Q: What is the target?

A: A phage tail assembly chaperone from Pyramidobacter, or possibly one domain of it.

Q: The target sequence is: MADEGTDVKALRDKPVLYPELEYVWNAFATLSGCRQFSIVGAGAIPVSEVLAYCDLMKIGDVEERSDILYLIQAMDNVFLSEINKTKSKTKAK

The starting design, a 90-residue minibinder, is: GLSEEEAKRQVKMQLRTFYRMLRSFFDAEGVRFDAKDFYKMLRRVKTQRRRARQLGLSDEDFEEILEELLEELEEEEEEEEEERRRRRRR

The predicted pose of the binder on its target:
Amino acid sequence: MADEGTDVKALRDKPVLYPELEYVWNAFATLSGCRQFSIVGAGAIPVSEVLAYCDLMKIGDVEERSDILYLIQAMDNVFLSEINKTKSKTKAK
Amino acid sequence: GLSEEEAKRQVKMQLRTFYRMLRSFFDAEGVRFDAKDFYKMLRRVKTQRRRARQLGLSDEDFEEILEELLEELEEEEEEEEEERRRRRRR
């Protein structure tokens, strides 16, 4: 039985996404549909929606919830920057 | 426990998996998400730093992991772009 060799390969081949990161991933994908939209472009994912997601997933640790909020906002900035850049490509005149 | 080297590898693998999932998601949305964005995000993540500490790593070790990962992921991004160009050209 090659448990040590198998364990190393299993870790490399299998998803190693720990729950705290998986929640972030799922939250971002899910909450992107809850964005506020305006004439200027897509808006940020509301903090209240992130907190509701944490409640739904039963994430109670304050540090973990804080990280989720931070990461969602950081990824959201990347998303919004690109989406709003594309919309502004429409030249006037 | 784990040796420092094994702990670094374990943390790096987790973060690489997370990056690839995010990269795939943003790619499907037509949004660029590069390794630099990922690096900046992960530097402030408390839960992953906590996991690294549980494995015997310092905050400096965590930053080193992120820096190494940044270089590796940028290399992966270049390979992805090359493969896409080849498939589009045929």

Where does it sit?

A: Against a mostly helical surface formed by target residues 15 to 32 and 61 to 83, with both hydrophobic and acidic patches. All structures and binding effects here come from computation, not measurement. Each variant is compared with its parent, the best design up to that point.

Q: Is the binder predicted to be weaker or stronger with T17L?

A: Neither, so the parent stays. In the binder's first helix, threonine and leucine both rest against the target's P15 and L17. The larger side chain finds no new partner.

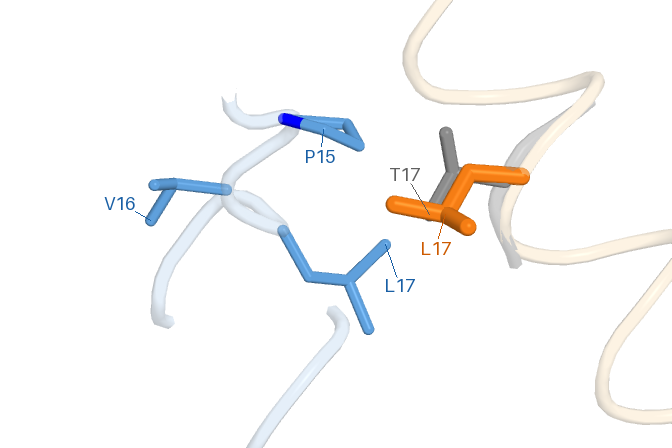
T17L near target P15, V16 and L17, with the old side chain gray, the new one orange and target residues blue. Each close-up shows one of several predicted models, with close polar atoms joined by dashes; only those that persist from model to model count as bonds in the text.

Q: Is predicted binding impaired by R44Q?

A: No, it's preserved, and the parent stands. Glutamine in the second helix lies against the target's Y70 as arginine does, suggesting that the charge is dispensable. A backbone hydrogen bond from binder M41 to that tyrosine disappears at no evident cost.

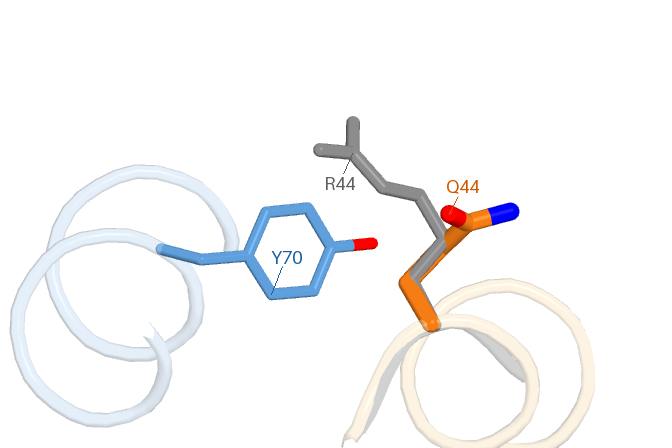
R44Q beside target Y70.

Q: Do L22E and K46R together reduce the binder's predicted affinity?

A: No, affinity seems steady, and neither is kept. Glutamate 22 takes over leucine's contacts with target W25 and M75, surprisingly for a charge beside hydrophobic groups. In the third helix, arginine 46 keeps lysine's contact with target E63 and its backbone hydrogen bond to D67.

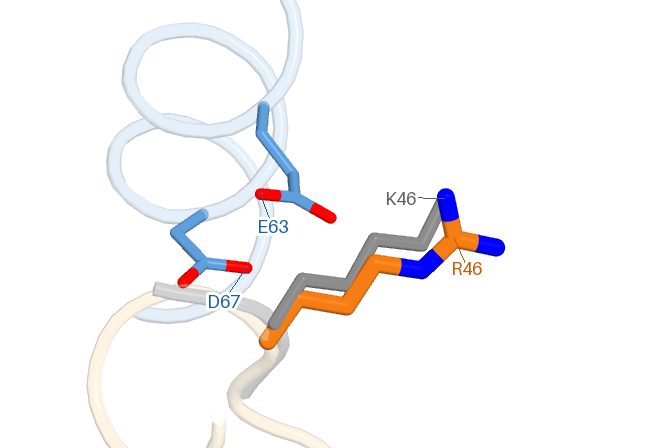
K46R with target E63 and D67.

Q: Tell me whether the L42M variant gains or loses affinity.

A: Neither; predicted affinity is unchanged, so leucine stays. It has no lasting target contact from its place in the second helix, and methionine only grazes the target's L21 and L71.

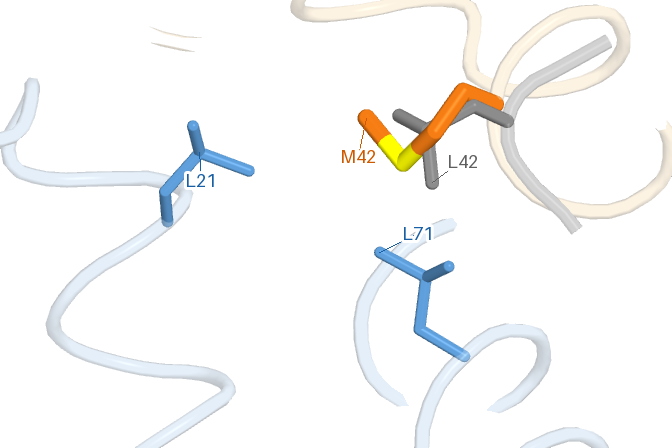
L42M near target L21 and L71.

Q: Weaker or stronger: the binder with Q14N?

A: Stronger, in the prediction, and it becomes the parent. Glutamine in the first helix leans on the target's L17 and Y18. Asparagine still touches Y18 and also hydrogen-bonds to its backbone. The shorter side chain probably holds the amide at a better distance from this target loop.

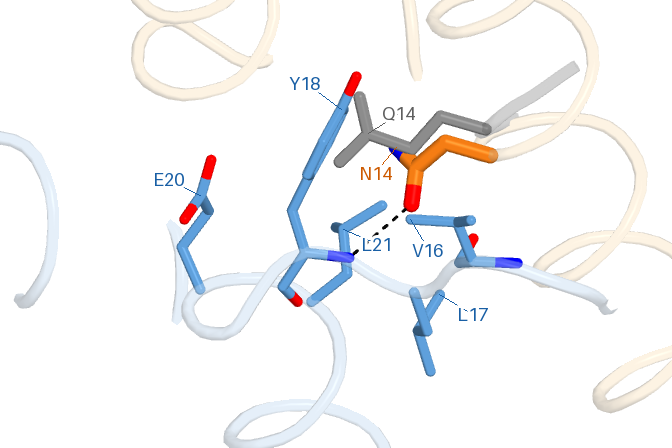
Q14N among target V16, L17, Y18, E20 and L21.

Q: Is binding impaired by F26Y with F33M?

A: Yes, it's predicted to be impaired, and both are dropped. Binder F26, in the first helix, touches target M75, V78 and F79, while tyrosine keeps only V78. In the following loop, methionine 33 loses phenylalanine's contact with V78. A hydroxyl may suit this greasy patch poorly, but either substitution could be responsible.

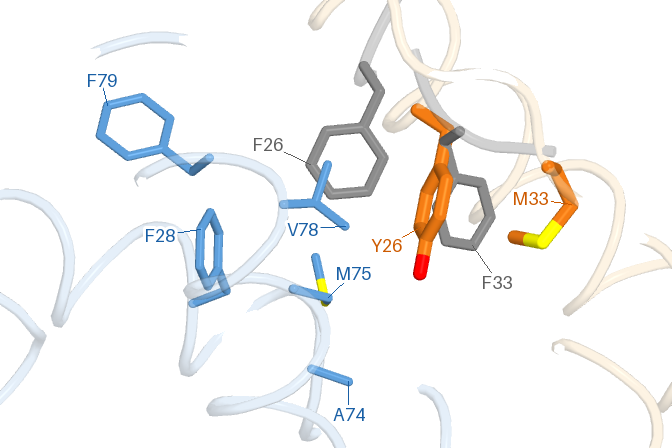
F26Y and F33M with target F28, A74, M75, V78 and F79.

Q: Does F25L reduce the binder's affinity for the target?

A: No, computed affinity seems steady, and the parent is retained. Leucine reaches the target's W25 and F28 from the first helix just as phenylalanine does, so a hydrophobic side chain without a ring appears sufficient.

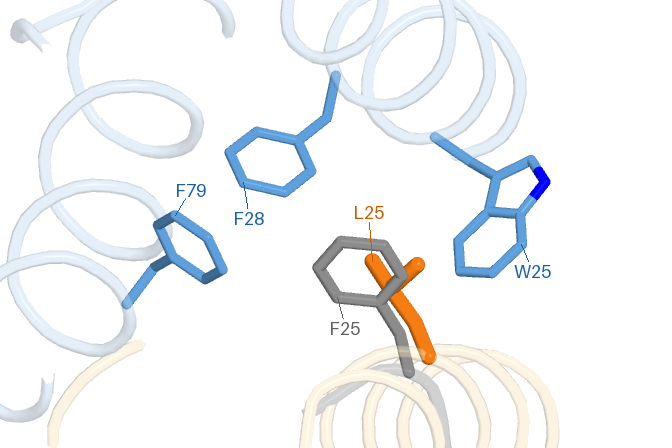
F25L with target W25, F28 and F79.

Q: Tell me whether the variant with T17L and V45S gains or loses affinity.

A: It gains predicted affinity, and both carry forward. Leucine 17 sits against target P15, V16 and L17, where this parent's threonine only brushes P15 and V16. In the loop before the third helix, serine 45 trades valine's contacts with target Y70 and L71 for a hydrogen bond to D67. Binder N14 also gains a hydrogen bond to the target's V16 backbone, and binder R32 a salt bridge to E82. T17L alone was neutral in an earlier parent, which hints at serine or the combination, but V45S is never tested alone.

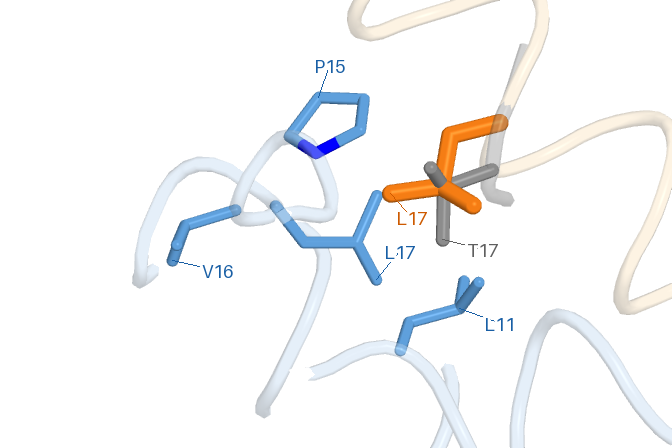
T17L with target L11, P15, V16 and L17.

Q: Is the binder weaker or stronger with L22I and V31L?

A: Stronger, as modelled, making this the new parent. Isoleucine 22 keeps the contacts with target W25 and M75. Leucine 31, in the loop after the first helix, adds target I83 to valine's F79 and E82. Binder F25 now reaches F79, though F26 leaves M75 and E29 leaves F79. Leucine's longer reach may help, but the pair shares the credit.

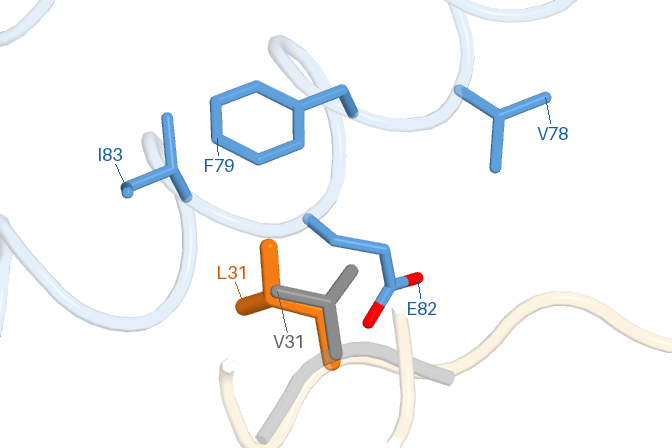
V31L with target V78, F79, E82 and I83.

Q: Is binding impaired by Q10D with R44G?

A: No, it's predicted to be preserved, and the parent stays. Aspartate 10, early in the first helix, hydrogen-bonds to the target's Y18, as glutamine does. Glycine 44 gives up most of arginine's contact with target Y70, which suggests that contact contributes little.

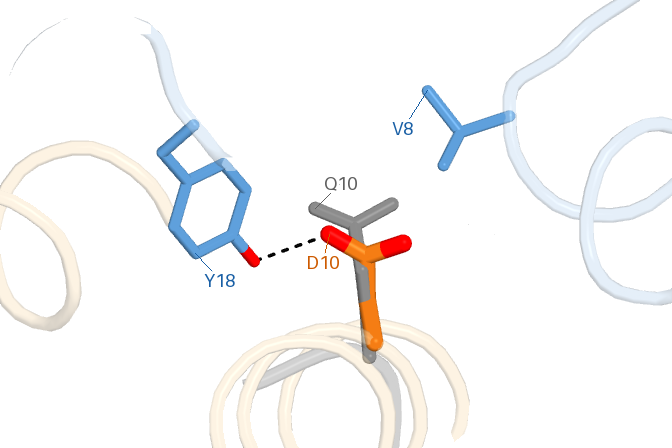
Q10D with target V8 and Y18.

Q: Do R32K and T47K reduce the binder's affinity?

A: Yes, predicted affinity seems to decrease, so both are discarded. Lysine 32 keeps the loop's backbone hydrogen bond to target E82 but loses arginine's packing there. In the third helix, lysine 47 forms a salt bridge with target E64 but lacks threonine's hydrogen bonds to D67. Binder S45 also loses its bond to D67, and R50 its bridge to D61. A long side chain may unsettle this region despite its complementary charge, though R32K could contribute.

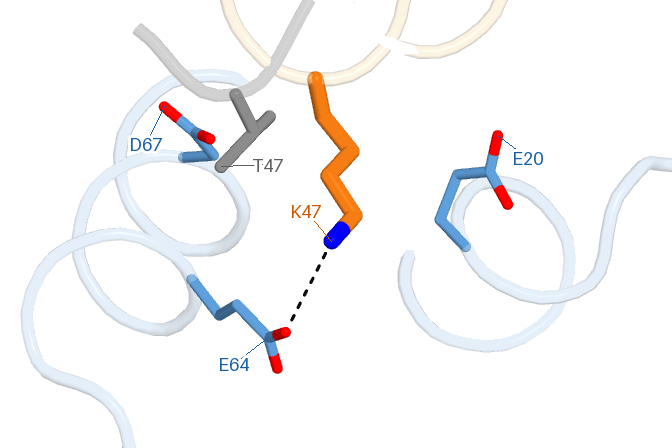
T47K with target E20, E64 and D67.

Q: Tell me whether the variant with F26V and D37E gains or loses affinity.

A: It loses a great deal of predicted affinity and is set aside. Binder F26 spans target F28, V78 and F79, whereas valine makes no lasting contact. Glutamate 37, in the second helix, touches V78 as aspartate does. The missing ring is the likelier cause, although it isn't isolated.

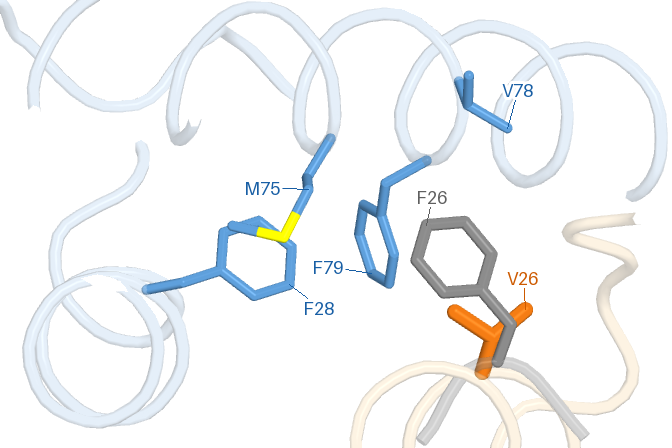
F26V with target F28, M75, V78 and F79.

Q: Weaker or stronger: the binder with S24D and T47S?

A: Neither, by prediction, so the parent stands. Position 24 stays clear of the target with either residue. Serine 47 still touches target D67 but loses threonine's hydrogen bonds to it, and binder S45 loses its own, while binder R50 gains a salt bridge there. That may compensate; the individual hydrogen bonds don't appear essential.

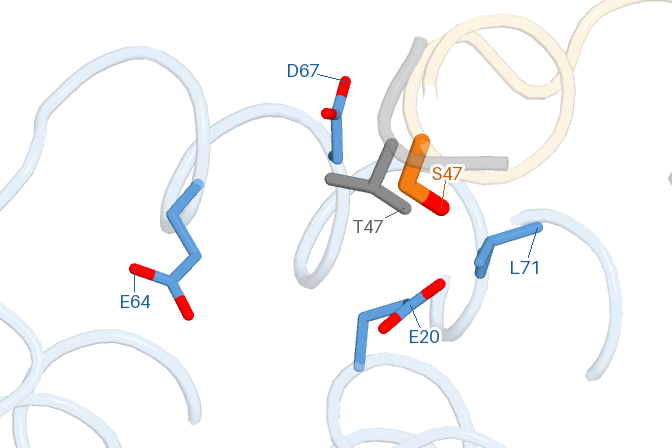
T47S with target E20, E64, D67 and L71.

Q: Is binding impaired by N14F with Q48A?

A: Yes, severely in the prediction, and neither is kept. Phenylalanine 14 lies against target V16, L17 and Y18, but its ring cannot make asparagine's hydrogen bonds to that backbone. Alanine 48, in the third helix, loses glutamine's hydrogen bond to target E20 and its contact with L21. Binder T47 also packs less closely. Both substitutions remove an amide, and their costs can't be separated.

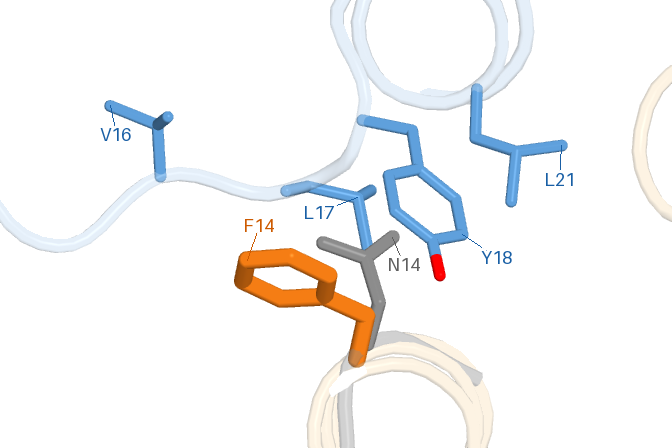
N14F with target V16, L17, Y18 and L21.

Q: Do Q10H and R44G reduce the binder's affinity?

A: No, modelled affinity seems steady, and the parent remains. Histidine 10 reproduces glutamine's hydrogen bond and packing with the target's Y18, so several polar residues appear to serve. Glycine 44 again only skims target D67 and Y70.

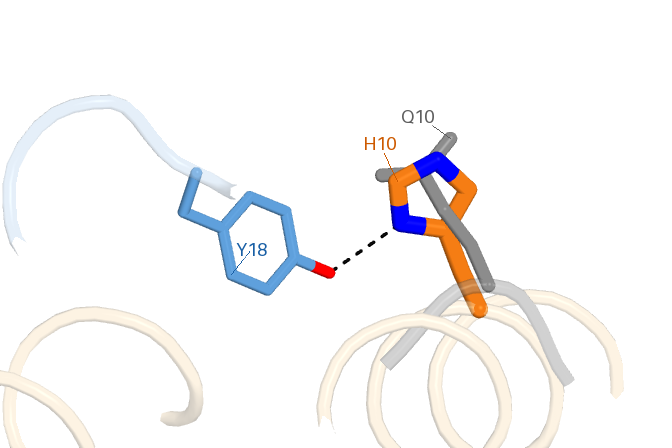
Q10H beside target Y18.

Q: Tell me whether the variant with M21S and R32F gains or loses affinity.

A: It loses affinity in the prediction, so both are dropped. In the first helix, methionine 21 touches target L17 and W25, while serine reaches only W25. Phenylalanine 32 loses arginine's backbone hydrogen bond to target E82 and hardly meets it. Reduced hydrophobic cover, a poorer partner for the glutamate, or both could explain this.

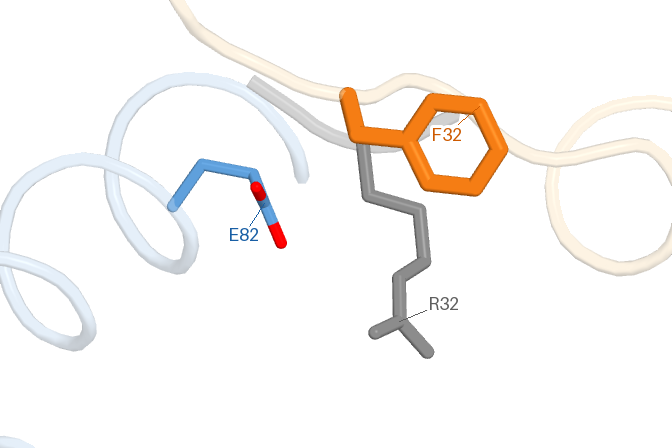
R32F beside target E82.

Q: Is the binder weaker or stronger with I22L and S45N?

A: Weaker, as computed, and the parent is kept. Restoring leucine 22 preserves the contacts with target W25 and M75. Asparagine 45 touches target L71 instead of hydrogen-bonding to D67 as serine does, and binder F18 loses contact with W25. Asparagine may fit the loop less well, but undoing L22I could matter too.

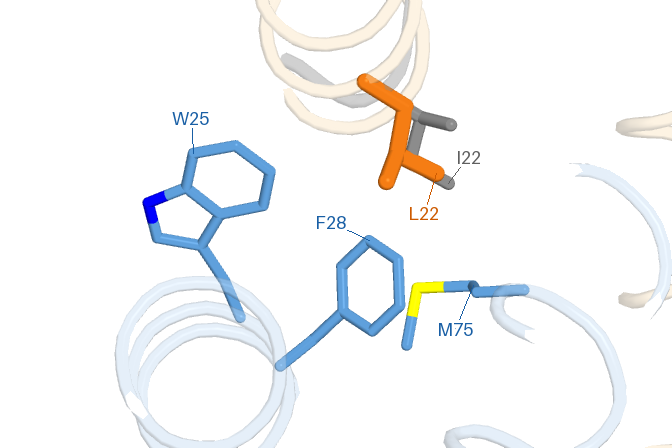
I22L with target W25, F28 and M75.

Q: Is binding impaired by F18V?

A: Yes, predicted binding is greatly impaired, so phenylalanine stays. From the first helix, its ring touches target L17, L21, W25 and M75. Valine reaches only L17 and L21. As this is a lone substitution, the loss belongs to position 18, probably because valine leaves hydrophobic space unfilled.

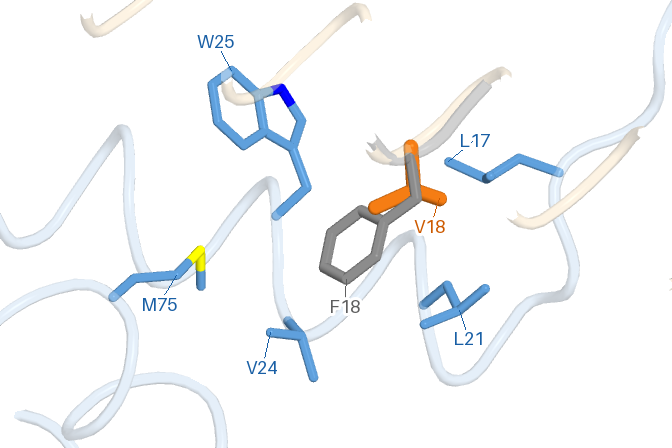
F18V with target L17, L21, V24, W25 and M75.

Q: Does L15Q reduce the binder's affinity?

A: No, predicted affinity seems steady, and the parent stands. Leucine and glutamine alike only graze the target's L21 from the first helix, so there is apparently little to lose.

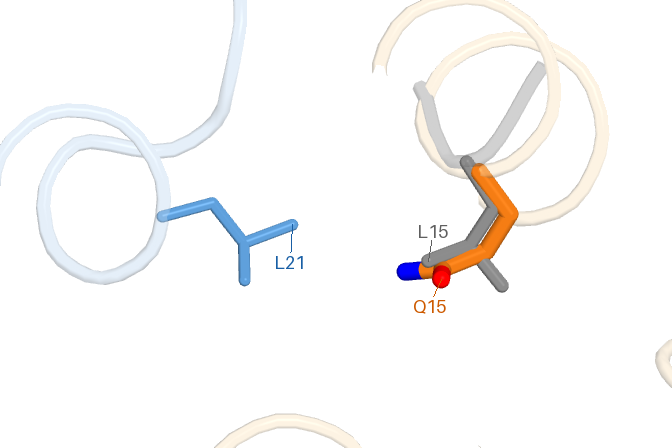
L15Q near target L21.

Q: Which design is best overall?

A: The one carrying Q14N, T17L, L22I, V31L and V45S. It is predicted to bind far better than the starting design, with a confidently modelled interface.

Its sequence is: GLSEEEAKRQVKMNLRLFYRMIRSFFDAEGLRFDAKDFYKMLRRSKTQRRRARQLGLSDEDFEEILEELLEELEEEEEEEEEERRRRRRR

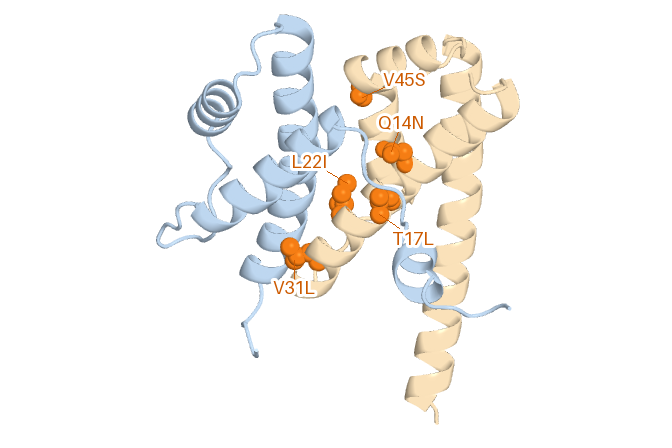
The final complex, with the target pale blue, the binder pale orange and side chains that differ from the start as orange spheres.

Q: What does this target want from a binder?

A: The predictions favor large hydrophobic side chains along the target's surface from L17 and W25 across to F79. Binder F18 has the clearest support, followed by F26, which is only changed in pairs. Position 25 accepts leucine, and the best design extends this face with L17, M21, I22 and L31.

Around it, they favor well-placed polar groups: binder N14 against the backbone of the target's V16 and Y18, Q48 against E20, and small hydroxyl-bearing residues at 45 and 47 near D67. Binder R32, R50 and R51 meet acidic target residues, while positions 10, 15, 24, 42 and 44 tolerate the changes tried.

They disfavor shrinking F18 and, on the evidence of paired substitutions, shrinking F26 or M21, replacing R32, removing the amides at 14 and 48, or putting longer side chains at 45 and 47.